Client: The target is the lysozyme inhibitor LprI N-terminal domain-containing protein from Xenorhabdus szentirmaii.

Target sequence: MNPIKIMLLSSLFLSASTSYAAFNGKEAEQLEIINHHSEIKLKNLQSRKDKSVAHAITLNPENSALIKELEASWDNMIAKKCLLETIESANTDAEIAEKNGCLIKEYEAEAIYFENMLP

Starting binder: NFLLSVERFAIEMFEFIVEVDDDDDDDDDDDDVDEKIFEKLAELDREINELDNYLRNNRPSTPEEREEYKRAKRLYYILKGQYEMLAWKLD

A model of the two together, with the target as the first chain:
Amino acid sequence: MNPIKIMLLSSLFLSASTSYAAFNGKEAEQLEIINHHSEIKLKNLQSRKDKSVAHAITLNPENSALIKELEASWDNMIAKKCLLETIESANTDAEIAEKNGCLIKEYEAEAIYFENMLP
Amino acid sequence: NFLLSVERFAIEMFEFIVEVDDDDDDDDDDDDVDEKIFEKLAELDREINELDNYLRNNRPSTPEEREEYKRAKRLYYILKGQYEMLAWKLD
Repeated sequence: MNPIKIMLLSSLFLSASTSYAAFNGKEAEQLEIINHHSEIKLKNLQSRKDKSVAHAITLNPENSALIKELEASWDNMIAKKCLLETIESANTDAEIAEKNGCLIKEYEAEAIYFENMLP
Repeated sequence: NFLLSVERFAIEMFEFIVEVDDDDDDDDDDDDVDEKIFEKLAELDREINELDNYLRNNRPSTPEEREEYKRAKRLYYILKGQYEMLAWKLD
């Protein structure tokens, strides 16, 4: 029996409703594990994006200021887009999963752009 | 009901992911497990696409429809998370 699952299941059974509560407990357990995994992947993608920008600057140092300005604008767009996409589910475990999914998708696209930037 | 079938699919897929996440020591990593993972990824891709289509075609107009829409979006991100977790196992 996986120790991560044991602790999560125990915390959810106190809801005490009928089969509806048991059903919601399984979904909440899934989301917590998914969110932990997604947060690790998001941190790795943010690091990948940071490295991709540094690489792009090494290939085109004369435009480093413009590259940094593009990165800043892109990161700001990501934050606003992913906030807007999750505003109706705010402060729920589903909102965390939606936001992480959005951030992962957007940071991956940004990292790929700078990785493939031609000198 | 479509969403009930997606909920059942998500629960069964989660149980599969937990089993794959067993503490498998290195020497039993055979091709049969990887092929099952690829099959599950294909199943997930199909369910994700169907749920995406459901979300685009079922815009809510009442409070009850809005709650169902939120439930559907919640399931969508559960399935996307499951896909990512399984795909990571192939790395």

Consultant: Every structure and outcome here comes from computation, not from measurement.

Client: Suppose V18P were present. Would the binder be predicted to bind more poorly?

Consultant: Yes, more poorly. The binder's Val18, in helix 1, has no steady target contact, and the proline version cannot be placed reliably on the target. Proline lacks a backbone amide hydrogen, so it may disrupt the helix. The starting design remains the running best.

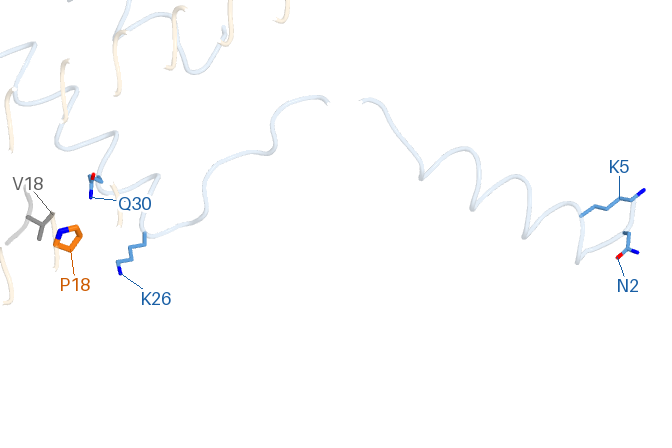
V18P near target Asn2, Lys5, Lys26 and Gln30, with the old side chain gray, the new one orange and target residues blue. In every panel, a dashed line is a polar contact in that particular model; the description keeps to bonds found in a majority of the models.

Client: Would you keep V18Y+Y77K or drop it?

Consultant: Drop it; predicted binding suffers badly. The binder's Tyr77, in helix 3, rests against target Ala97 and Glu98. Lysine might seem a good partner for that glutamate, but the modelled complex becomes uncertain, and I cannot divide the blame between the two mutations.

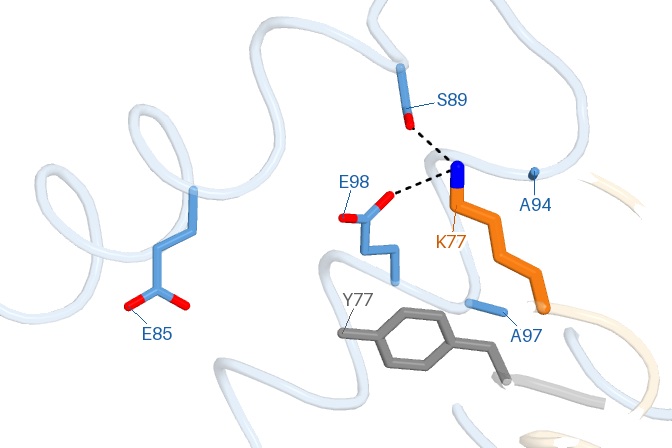
Y77K with target Glu85, Ser89, Ala94, Ala97 and Glu98.

Client: Is M85H likely to harm binding?

Consultant: Yes, it is predicted to be very harmful. Met85, in binder helix 3, lies against target Ile33, Ile34 and His37. No dependable arrangement emerges with histidine, whose rigid, polar ring probably suits the isoleucines less than a flexible, nonpolar chain does.

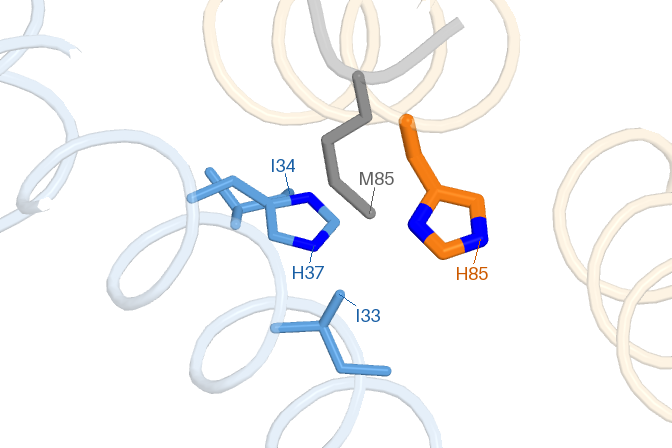
M85H with target Ile33, Ile34 and His37.

Client: Would I78M make a stronger or weaker candidate?

Consultant: Weaker, by the prediction. The binder's Ile78, in helix 3, nestles against target Leu31 and Ile34. Methionine is also hydrophobic, yet leaves the binding position unresolved, which suggests that shape matters here too.

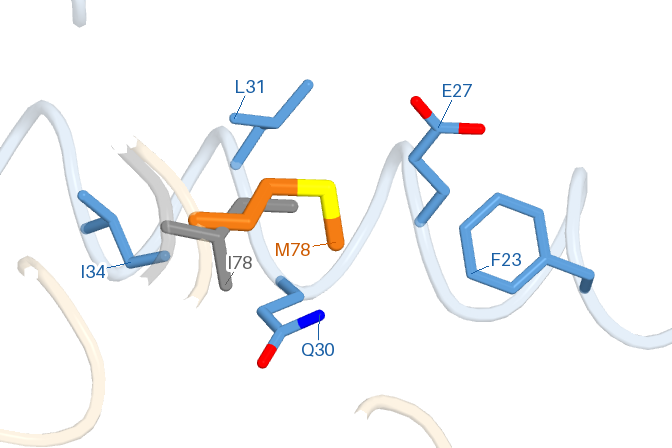
I78M with target Phe23, Glu27, Gln30, Leu31 and Ile34.

Client: Suppose it were I78Y instead. Would you expect a poorer binder?

Consultant: Yes, a poorer one, again without a trustworthy model of the complex. Both replacements reach farther than isoleucine, so the space beside target Leu31 and Ile34 may favor a compact, branched side chain.

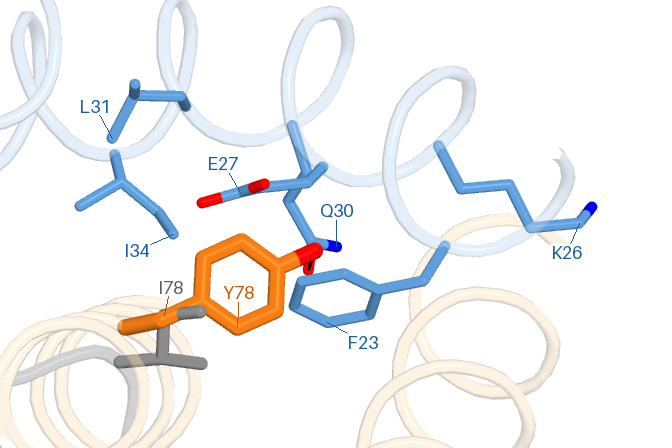
I78Y with target Phe23, Lys26, Glu27, Gln30, Leu31 and Ile34.

Client: Would you keep or drop E7A?

Consultant: Keep it; predicted binding improves. Glu7, in binder helix 1, touches target Phe23 but also sits near the negative charge of target Glu27. Alanine keeps the ring contact, and binder Arg71 gains a salt bridge to Glu27. Relief of charge repulsion is the likely benefit. This becomes the running best.

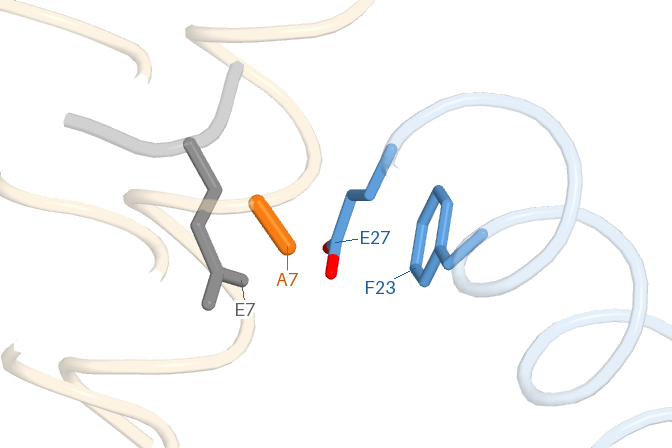
E7A with target Phe23 and Glu27.

Client: Is R74A likely to be harmful on top of that?

Consultant: Yes, likely harmful. Arg74, in binder helix 3, forms salt bridges with target Glu27 and Asp93 and lies along Leu31 and Ala94. Alanine only grazes this site. Nearby binder residues pick up some contacts, apparently too little to replace the charge pairing.

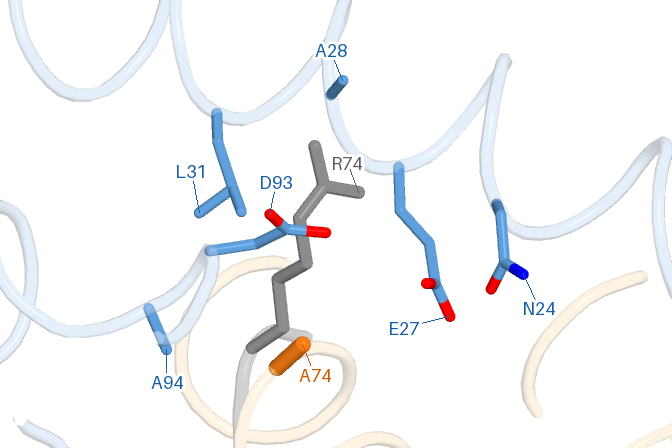
R74A with target Asn24, Glu27, Ala28, Leu31, Asp93 and Ala94.

Client: Would A7L be a stronger or weaker candidate?

Consultant: Weaker, the prediction suggests. Leucine keeps alanine's contact with target Phe23 and extends to Glu27, while binder Arg71 loses its bridge to Glu27 and binder Ile78 loses touch with target Gln30. I infer that nonpolar bulk crowds the carboxylate, so Ala7 stays.

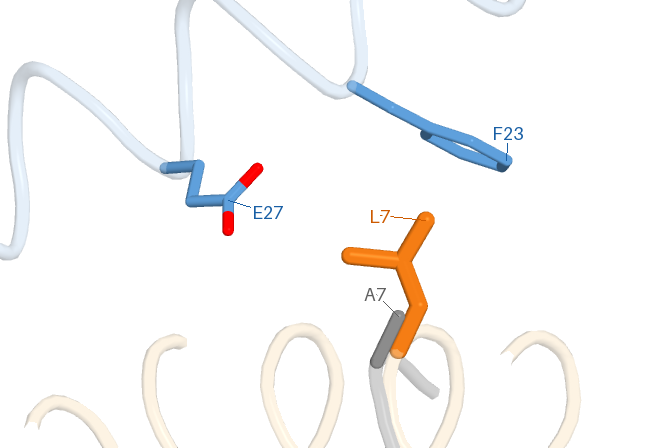
A7L with target Phe23 and Glu27.

Client: With K73L present, would predicted binding be poorer?

Consultant: No, about as good as before. Lys73, in binder helix 3, gives up its salt bridge to target Glu98, while leucine meets target Glu88 and Ser89. Binder Tyr69 also gains a hydrogen bond to Glu88, though binder Phe14 and Met85 lose some contact. The changes may cancel out, and the running best keeps lysine.

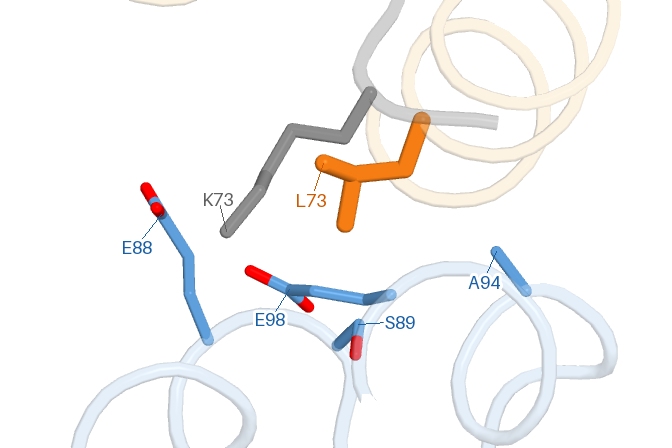
K73L with target Glu88, Ser89, Ala94 and Glu98.

Client: Would you keep L4I+F14K or drop it?

Consultant: Drop it; computed binding suffers. Both sit in binder helix 1. Leu4 leans on target Phe23, which isoleucine hardly reaches. Phe14 covers target Glu29, Gln30 and Ile33, whereas lysine forms a salt bridge with Glu29 and retains Gln30 but leaves Ile33. Lost nonpolar contact may outweigh the new bridge, but either mutation could be responsible.

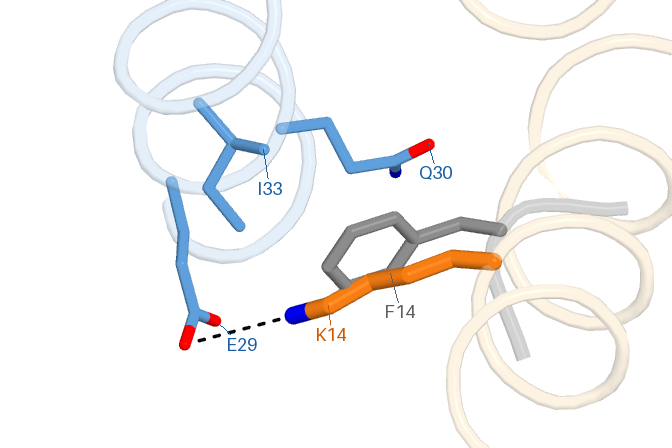
F14K with target Glu29, Gln30 and Ile33.

Client: Is L75I likely to hurt binding?

Consultant: Yes, likely harmful. At this position in binder helix 3, both side chains just brush target Glu27, and elsewhere binder Phe14 loses contact with target Glu29. These contacts do not really explain the result. Isoleucine's branching near the backbone may suit the helix less well.

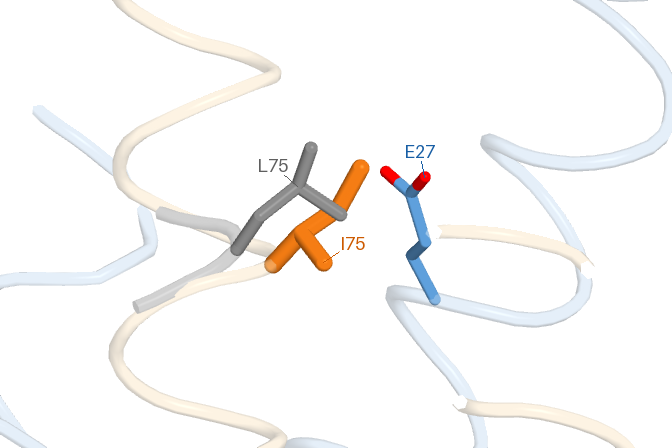
L75I with target Glu27.

Client: Does R71K look like a stronger or weaker candidate?

Consultant: Neither; it is predicted to be equivalent. The binder's Arg71, in helix 3, pairs with target Glu27, whereas lysine makes no lasting target contact. That bridge therefore seems dispensable, and is unlikely to explain the position 7 results by itself. The running best retains arginine.

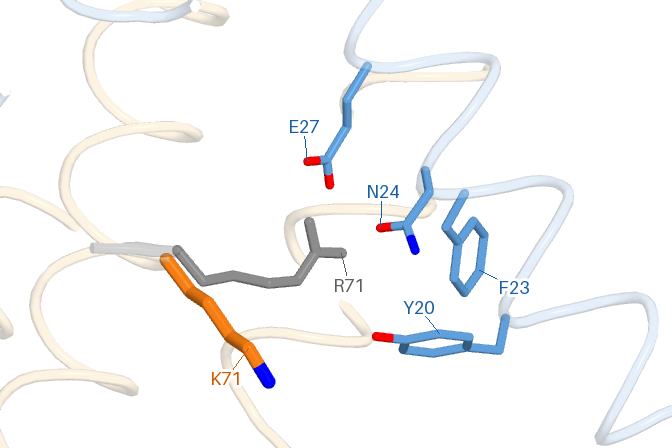
R71K with target Tyr20, Phe23, Asn24 and Glu27.

Client: Suppose Y77I were present. Would you expect a poorer binder?

Consultant: No, a better one. In the running best, binder Tyr77 touches and hydrogen-bonds to target Glu98. Isoleucine gives up that bond but fits against Ala94, Ala97 and Glu98, while binder Arg74 loses some close contact with target Glu27. A compact hydrophobic group plausibly matches the small alanines better. The new running best carries E7A+Y77I.

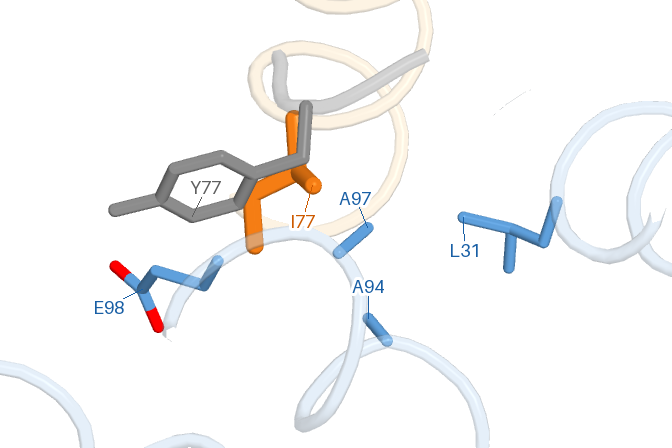
Y77I with target Leu31, Ala94, Ala97 and Glu98.

Client: Would you keep or drop V18L+W88D?

Consultant: Keep it; modelled binding improves. The binder's Trp88, in helix 3, rests on target His37. Aspartate keeps that contact, adds a hydrogen bond to His37 and forms a salt bridge with target Lys41. Binder Leu18, like valine, has no steady target contact. The polar pairing is an appealing explanation, but leucine could help by stabilizing helix 1, and neither mutation appears alone. Both join the running best.

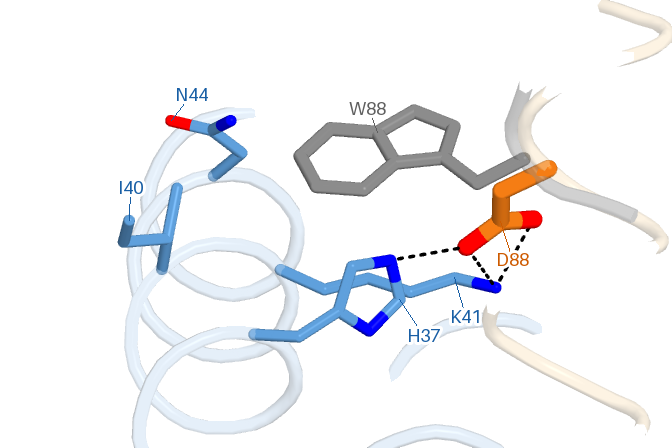
W88D with target His37, Ile40, Lys41 and Asn44.

Client: Is R8Q likely to be harmful?

Consultant: No, likely neutral. Arg8, in binder helix 1, lies against target Phe23, and so does glutamine. The contact apparently needs no positive charge. The running best is unchanged.

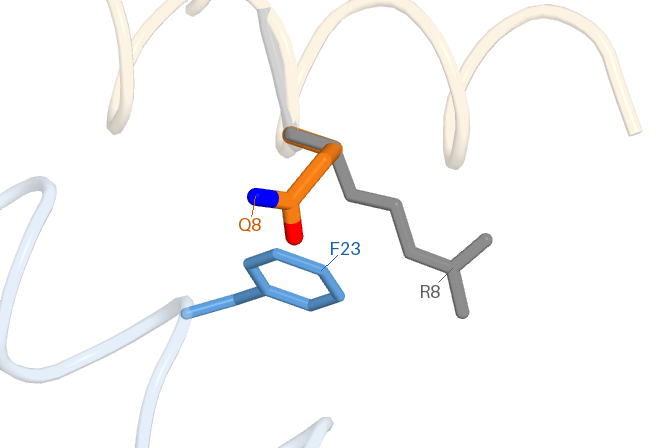
R8Q with target Phe23.

Client: Would L4M give a stronger or weaker candidate?

Consultant: Neither; the predictions are about level. Methionine takes over binder Leu4's contact with target Phe23, and binder Phe14 slips away from target Glu29 at no evident cost. Either nonpolar chain seems able to reach the ring, and leucine stays.

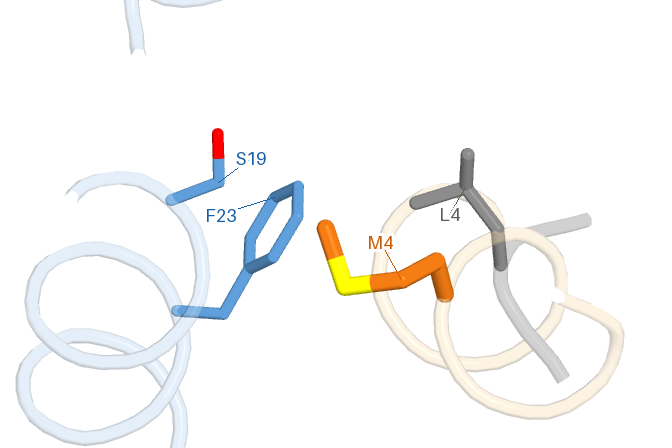
L4M with target Ser19 and Phe23.

Client: If R74E were present, would predicted binding be poorer?

Consultant: Yes, far poorer. The binder's Arg74 now hydrogen-bonds to target Asn24, besides bridging Glu27 and Asp93 and touching Leu31. Glutamate loses all this and puts a negative charge beside Glu27, which binder Leu75 also stops touching. Removing the positive charge was already unfavorable, and reversing it probably adds repulsion.

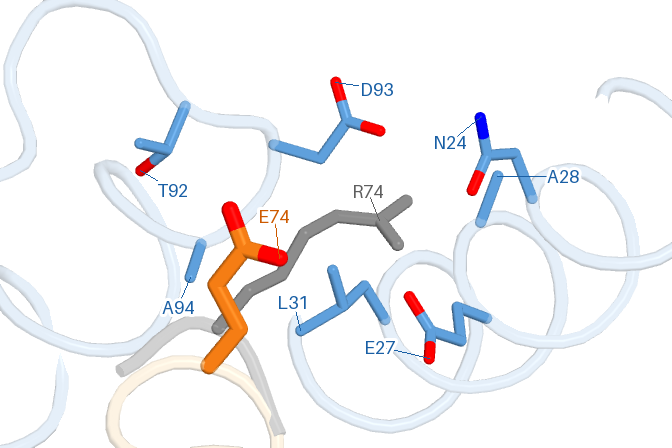
R74E with target Asn24, Glu27, Ala28, Leu31, Thr92, Asp93 and Ala94.

Client: Would you keep Q82F or drop it?

Consultant: Either way; predicted binding hardly shifts. Gln82, in binder helix 3, hydrogen-bonds to target Gln30, whereas phenylalanine spreads across Gln30, Ile33 and Ile34. Binder Arg74 settles closer to target Glu27, but binder Glu84 loses its salt bridge to target Lys41. The added nonpolar contact may merely offset the lost polar bonds, so the running best keeps glutamine.

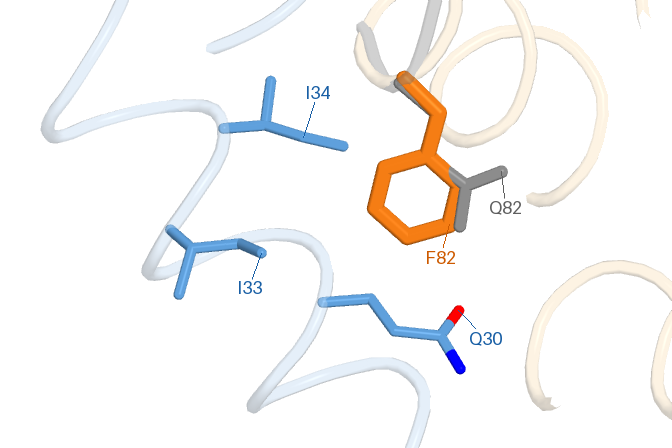
Q82F with target Gln30, Ile33 and Ile34.

Client: Which design is best overall?

Consultant: The one carrying E7A+V18L+Y77I+W88D. It is predicted to bind far better than the starting design, with a confidently modelled interface.

Its sequence is: NFLLSVARFAIEMFEFILEVDDDDDDDDDDDDVDEKIFEKLAELDREINELDNYLRNNRPSTPEEREEYKRAKRLYIILKGQYEMLADKLD

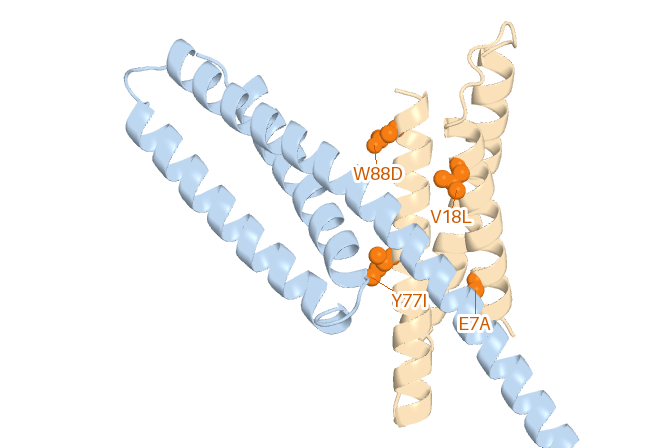
The final complex, with the target pale blue, the binder pale orange and side chains that differ from the start as orange spheres.

Client: What does this target want from a binder?

Consultant: The predictions favor an interface built from binder helices 1 and 3, with nonpolar contacts flanked by matched charges. On helix 3, they favor arginine at 74 for target Glu27 and Asp93, isoleucine at 77 over target Ala94 and Ala97, isoleucine at 78 beside target Leu31, and methionine at 85 against target Ile33, Ile34 and His37. Aspartate at 88 complements target His37 and Lys41, although its benefit is seen only together with binder Leu18.

On helix 1, the favored design surrounds target Phe23 with Leu4, Ala7, Arg8 and Ile11, and lays Phe14 across target Ile33. Position 7 does best small and uncharged. Binder positions 4, 8, 71, 73 and 82 each tolerate an alternative, so not every salt bridge or hydrogen bond appears essential.

Above all, the predictions argue against negative charge near target Glu27. They also disfavor, in the binder, alanine at 74, leucine at 7, longer side chains at 78, histidine at 85, isoleucine at 75 and proline at 18.